The target is the SCP-2 sterol transfer family protein from Collinsella, possibly a single domain of it.

Target sequence: MRELFDARAVLFQSEDEGESLCIECAATREGGLAVLQESDGPLTLWCFEESPHRIETEVAPEDMGALLVHFRADNAGMLPAMLRMRFTGHESGQRIRRMLRGLQVPYRVYENAPVR

Starting binder sequence: ESPSDRLRRILLKEFMKPLPTGVAIDKRVAGTVQARVDAGMTREDAEAMPDVQKVMIPISKLRRWARRVFFGSDN

The two are predicted to dock like this:
């Protein structure tokens, strides 16, 4: 429970039937936010034809204003712990993206190219 | 554990046992016999059409659905 200046938090982690999924968020050094989802296993391999697979959501530091206001946070480093309190479960990444859209906060998603 | 997380675990167990190459589903066939004729089908064919038909969902559509449901991926 030592989160002083630790600008990251795990939102969801599971391992079941040889399939793992981890969702983690962190403040970036530049003052933005990143949410990283990584999965590994047979379902991942079937779905994406690659395993492990990564999905990353990023909010640039210049776009953080409305998000910080929404959480009443002084800086991005406070957000991971606050997000962990609100977002749990395998849908955490998409629920955060839904929140960002509702707040009109721009974000980018980086993901390996989908298979054809 | 949330209801959504429990559902995911159940689907993982059922989904992983046979990895599908395609899925047959029942689809309710729309319209009355007369509506089918009006759309260009012969009356004989319109009358022979069952109310429910099996259709195949291509593996690519099933994979896209699974990516969305299990991982939140829109790709």
């Amino acid at each position: 429970m030592r989160e002083l200046f630790d600008a990251r938090a795990v939102l969801f982690q599971s391992e079941d039937e040889g399939e793992s999924l981890c969702i983690e968020c962190a403040a970036t050094r530049e003052g933005g936010l990143a949410v990283l989802q990584e999965s590994d296993g047979p379902l991942t391999l079937w779905c994406f034809e690659e395993s492990p697979h990564r999905i990353e959501t990023e909010v640039a530091p210049e776009d953080m204003g409305a998000l910080l206001v929404h959480f009443r946070a002084d800086n991005a480093g406070m957000l991971p712990a606050m997000l962990r309190m609100r977002f749990t479960g395998h849908e955490s990444g998409q629920r955060i993206r839904r929140m960002l859209r509702g707040l009109q906060v721009p974000y980018r998603v980086y993901e390996n190219a989908p298979v054809r | 554990e949330s209801p959504s997380d429990r559902l995911r675990r159940i689907l993982l167990k059922e989904f992983m046992k046979p990895l599908p190459t395609g899925v047959a589903i029942d689809k309710r066939v729309a319209g009355t016999v007369q509506a089918r004729v009006d759309a260009g089908m012969t009356r004989e064919d319109a009358e022979a059409m069952p109310d429910v038909q099996k259709v195949m969902i291509p593996i690519s559509k099933l994979r896209r659905w699974a990516r969305r449901v299990f991982f939140g991926s829109d790709n």

All structures and binding effects here are computed predictions, not laboratory results.

## Design 1

Does the A66V/G72E variant weaken or strengthen the binder's association with the target?

Prediction: It weakens it greatly, and the starting design stays. Binder A66, in helix 3, only grazes target W46 and C47, while loop residue G72 hydrogen-bonds through its backbone to target R97. The variant has no reliable placement on the target, so its contacts cannot show which swap is responsible.

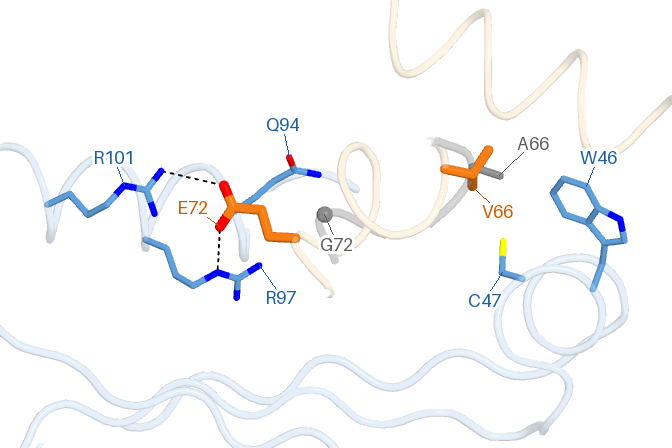
A66V/G72E is shown with target W46, C47 and R97, with old side chains gray, new ones orange and target residues blue. Throughout, dashed lines are the polar contacts of just the one model drawn; the text goes by what most predictions agree on, which may be fewer bonds.

## Design 2

Does R9Y/A66S retain less affinity than the best design so far?

Prediction: Yes, far less. Binder R9, in helix 1, rests against target D16, and tyrosine gives up a positive charge that suits this acidic neighbor. Serine adds a polar group beside target W46 and C47. Either might hurt, but the modelled complex is too uncertain to tell.

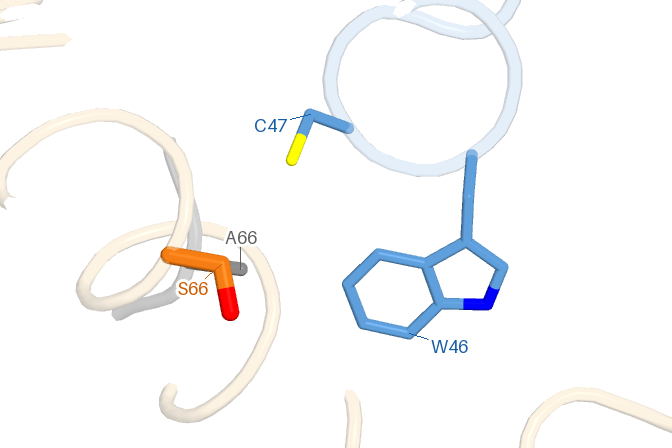
A66S is shown with target W46 and C47.

## Design 3

In what direction, if any, would L12P/F15Y move binding?

Prediction: Downward. In binder helix 1, L12 lies against target E19 and L43, and F15 against L43 and W46. Proline may distort the helix, and tyrosine brings a hydroxyl to a greasy patch. Both explanations are inferences, since no dependable binding arrangement emerges.

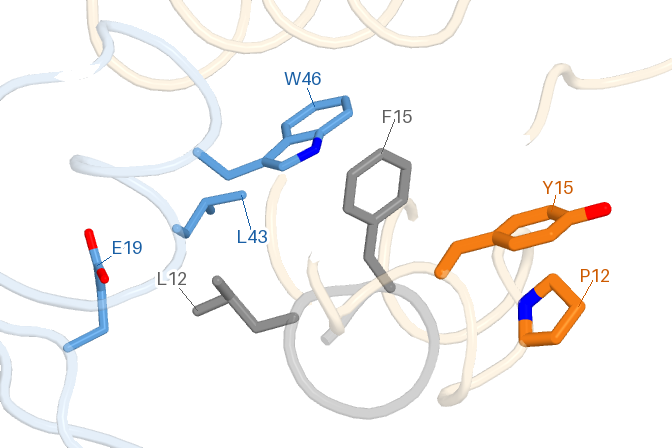
L12P/F15Y is overlaid on the earlier design's pose, with target E19, L43 and W46.

## Design 4

Is R68E/F71M likely to be harmful to binding?

Prediction: Yes, likely harmful. In binder helix 3, R68 just brushes target Q94, whereas F71 nestles among target S39, L43, T44, C47 and F48 and makes a backbone hydrogen bond to Q37. Flexible methionine may fill that site less well than a flat ring, though the variant's position is uncertain and the charge reversal could also matter.

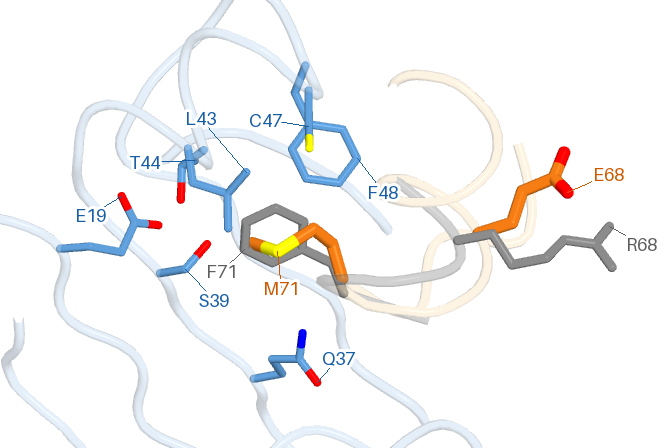
R68E/F71M is shown with target Q37, L43, C47 and F48.

## Design 5

A66V/G72L: keep or toss, binding-wise?

Prediction: Toss; binding worsens sharply. Leucine puts a greasy side chain where binder G72 bonds to target R97, and valine again adds bulk near target W46 and C47. No trustworthy complex results. Because Design 1 also contains A66V, the two losses do not show that position 72 must be glycine.

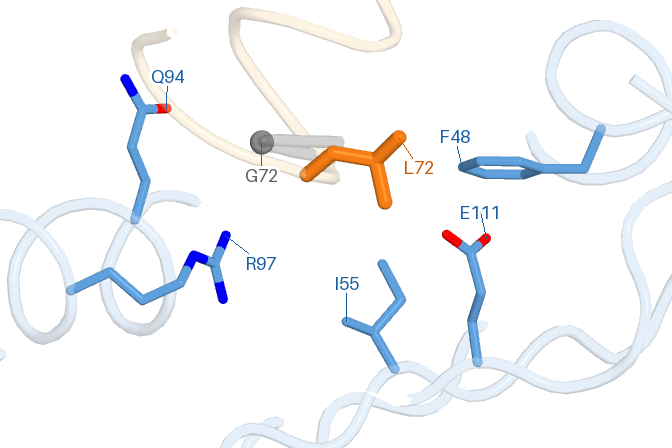
G72L is shown with target F48, Q94 and R97.

## Design 6

Does R63K/F71K weaken or strengthen the association?

Prediction: It weakens it considerably. Binder R63, in helix 3, lies against target W46 and hydrogen-bonds to its backbone. Lysine keeps the charge there but has a shorter reach. At binder position 71, it brings a charge into the largely nonpolar site around target L43, C47 and F48, plausibly a costly change, although the new contacts remain unresolved.

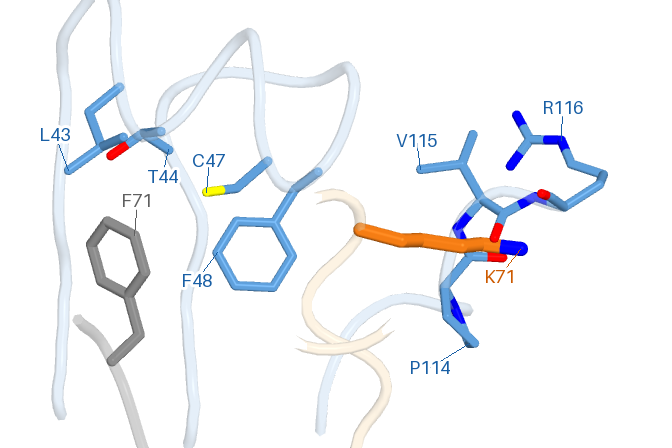
F71K is superimposed on the earlier design's pose, with target L43, C47 and F48.

## Design 7

Does V69F/G72N retain less affinity than the best design so far?

Prediction: No, it holds much more, and both swaps carry forward. Binder V69, in helix 3, hardly reaches target H90, but F69 presses against it and makes a backbone hydrogen bond to it. Binder N72 preserves the backbone bond to target R97, adds hydrogen bonds to Q37 and the H90 backbone, and touches E91 and Q94.

Asparagine's small amide, able to both donate and accept hydrogen bonds, seems well matched to this polar site, though the two swaps cannot be credited separately. Elsewhere, binder D5 and R8 gain contact with target F12, and binder M16 trades target L43 for E17.

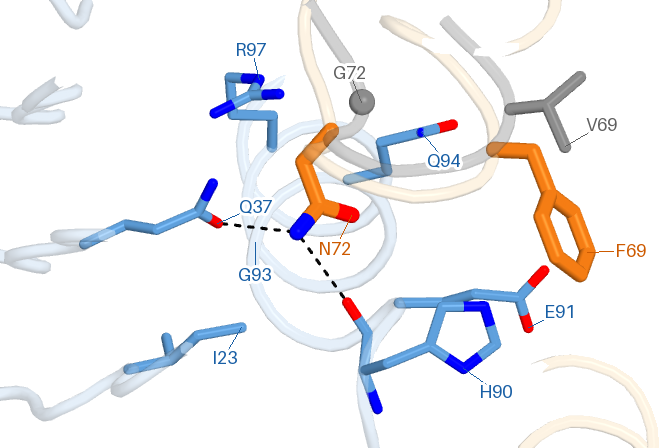
V69F/G72N is shown with target Q37, H90, Q94 and R97.

## Design 8

In what direction, if any, would L12E/N75Q move binding?

Prediction: Steeply downward. Binder L12 now sits against target D16 and E19, and glutamate makes no lasting contact in its place, perhaps because like charges repel. At the binder's tail, Q75 touches target E111 and P114 but lacks the hydrogen bond that N75 makes to E111. Binder S4 and D5 also lose hydrogen bonds to target E91 and the H90 backbone, respectively.

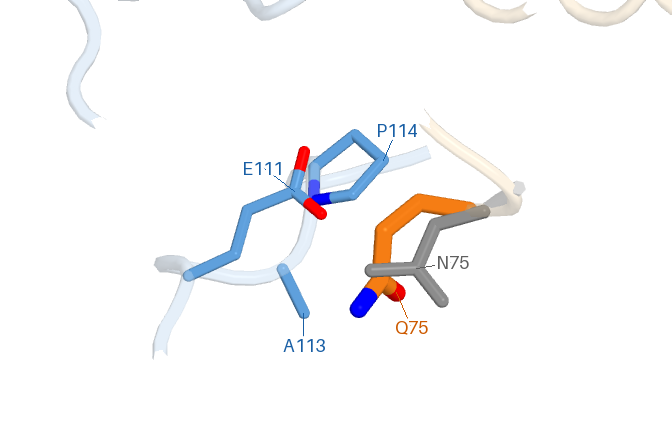
N75Q is shown with target E111, A113 and P114.

## Design 9

Is R8F/F69S likely to be harmful to binding?

Prediction: Yes, likely very harmful. In binder helix 1, F8 keeps R8's contacts with target F12, L21 and H90 but drops its hydrogen bond to S14. Binder S69 retains the backbone bond to target H90 without the ring's packing, which may be the costlier change. Binder S4 and D5 lose hydrogen bonds to target E91 and H90, and a new salt bridge from binder R9 to target D16 does not compensate.

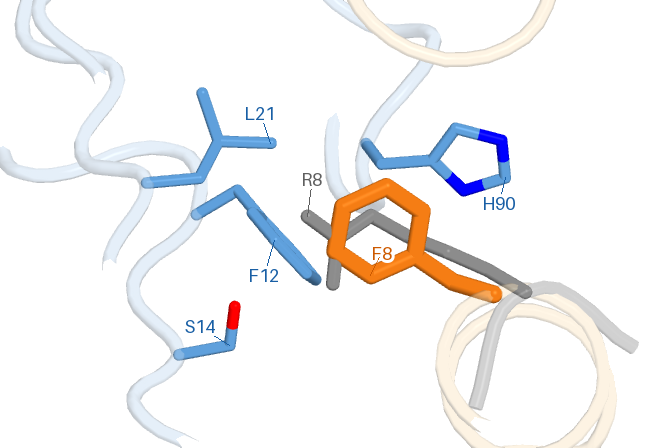
R8F is shown with target F12, S14, L21 and H90.

## Design 10

F71I/N72H: keep or toss, binding-wise?

Prediction: Toss; binding worsens greatly. Branched isoleucine may fit poorly where binder F71 meets target L43, C47 and F48. Histidine is bulkier than binder N72 and may not reproduce its bonds to target Q37 and H90. The variant cannot be placed with confidence, so both ideas are tentative.

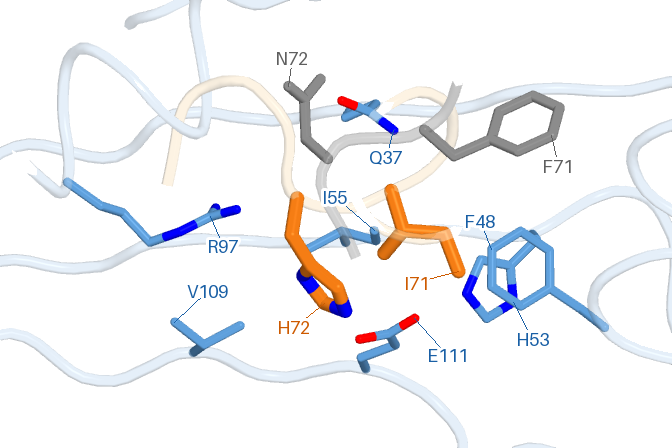
F71I/N72H is laid over the earlier design's pose, with target Q37, F48 and R97.

## Design 11

Does R63M/F69I weaken or strengthen the association?

Prediction: It weakens it substantially. Binder R63 touches target W46 and C47 and bonds to the W46 backbone, but also sits near the like-charged target R116. Methionine removes that possible repulsion along with the side chain's hydrogen-bond donors. Isoleucine, meanwhile, replaces the binder ring that rests on target H90. No clear binding mode remains to separate these effects.

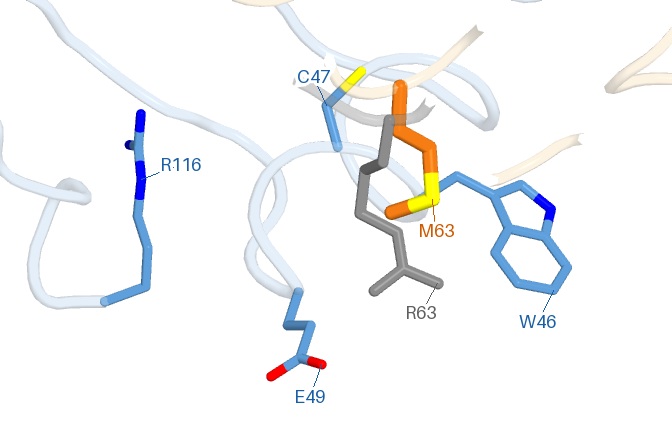
R63M is shown with target W46, C47 and R116.

## Design 12

Does R63Y/F69R retain less affinity than the best design so far?

Prediction: Yes, much less. Rigid tyrosine may not reach the target W46 backbone as binder R63 does, and arginine puts a flexible, charged chain where binder F69 meets target H90. The complex is again uncertain, leaving either swap as a possible cause.

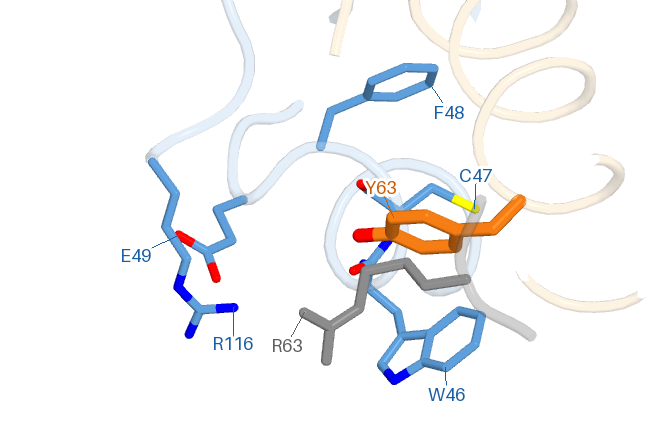
R63Y is overlaid on the earlier design's pose, with target W46, C47 and R116.

## Design 13

In what direction, if any, would S4D/R63I move binding?

Prediction: Far downward. Binder S4, early in helix 1, hydrogen-bonds to target E91, which aspartate would tend to repel. An isoleucine side chain at binder position 63 cannot hydrogen-bond to the target W46 backbone. Both are plausible costs, but there is no credible arrangement in which to check them.

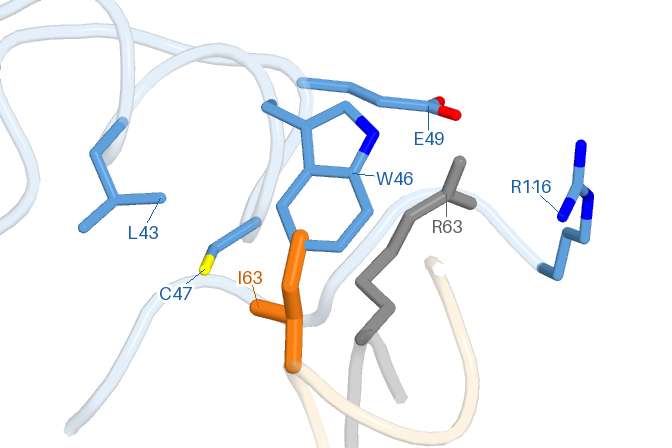
R63I is superimposed on the earlier design's pose, with target W46, C47 and R116.

## Design 14

Is G22I/D51E likely to be harmful to binding?

Prediction: No, likely very beneficial, and both swaps carry forward. Binder G22, in helix 1, has no consistent target contact, whereas I22 reaches target W46. Binder position 51, in helix 3, makes no stable contact as either acid. The added nonpolar surface against tryptophan is the likelier explanation, though both swaps may also steady their helices and neither is tested alone.

Binder S4, R9 and L19 also gain contacts with target H90, D16 and P42, respectively. Binder D5 loses one hydrogen bond to target H90, and binder R8 leaves target F12.

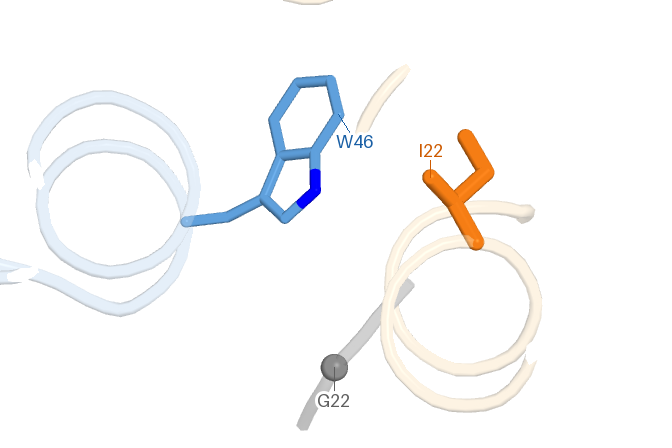
G22I is shown with target W46, with the old binder laid onto the new pose.

## Design 15

R8K/L62G: keep or toss, binding-wise?

Prediction: Toss; binding worsens markedly. Lysine offers less flat surface than binder R8 to target L21 and H90. Glycine removes the side chain that binder L62 sets against target W46 and may loosen helix 3. That looks like the harsher swap, but the variant's placement is too doubtful to confirm it.

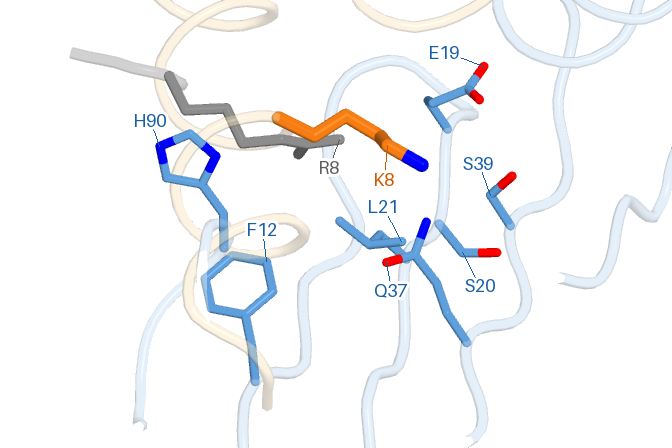
R8K is laid over the earlier design's pose, with target F12, L21 and H90.

## Design 16

Does R8Y/R67K weaken or strengthen the association?

Prediction: It does neither appreciably, and the best design so far stays. Binder Y8 keeps R8's contacts with target L21 and H90 and adds F12. In binder helix 3, K67 retains R67's bond to the target C47 backbone and its packing against C47 and F48, but loses P114 and R116.

Elsewhere, binder D5 regains a bond to target H90, while binder D26 loses its salt bridge to target R116. Gains and losses may cancel. The apparent tolerance of a ring at position 8 also points toward F69S as the trouble in Design 9.

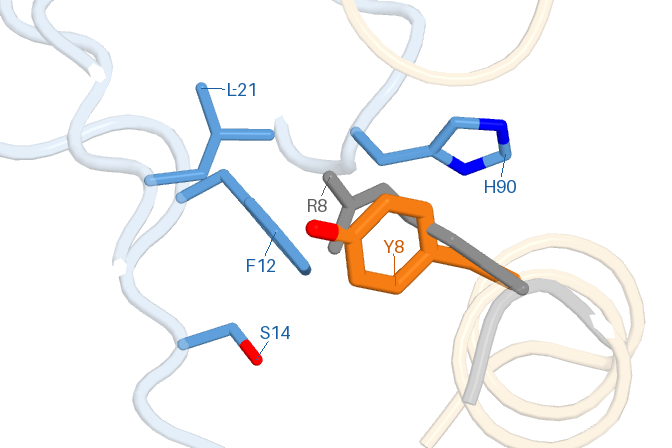
R8Y is shown with target F12, S14, L21 and H90.

## What the target wants

The best design overall is Design 14, carrying G22I/D51E/V69F/G72N. It has a confidently modelled interface and is predicted to bind far better than the start.

Final binder sequence: ESPSDRLRRILLKEFMKPLPTIVAIDKRVAGTVQARVDAGMTREDAEAMPEVQKVMIPISKLRRWARRFFFNSDN

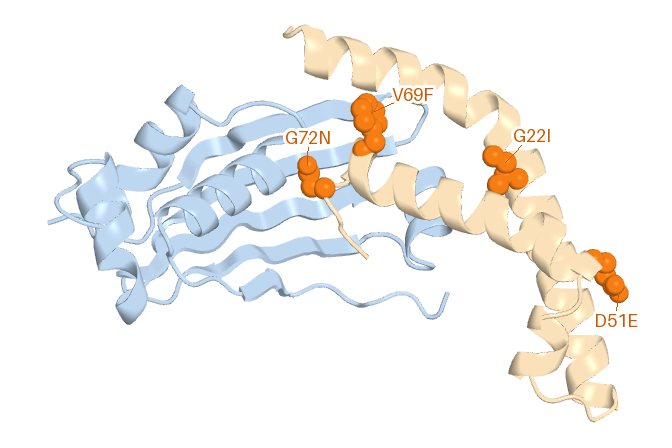
The final complex is shown with the target pale blue, the binder pale orange and the side chains that differ from the start as orange spheres.

The predictions favor nonpolar coverage of target P42, L43 and W46, supplied by binder F15, M16, L19, I22, V23, L62 and F70. They also favor phenylalanine at binder position 71, among target L43, C47 and F48, and at position 69, against target H90.

Around these contacts, the favored side chains make hydrogen bonds. Binder N72 links target Q37 and the H90 backbone, R63 reaches the target W46 backbone, S4 meets target H90 and E91, and N75 meets target E111. Binder positions 8 and 67 appear more forgiving, accepting tyrosine and lysine together.

Since every swap comes paired with another, the warnings are inferences. The predictions argue against acids at binder positions 4 and 12, which face acidic target residues, and against proline at 12 or glycine at 62 within the helices. They also favor keeping alanine at 66 and avoiding replacement of binder R63, F69 or F71.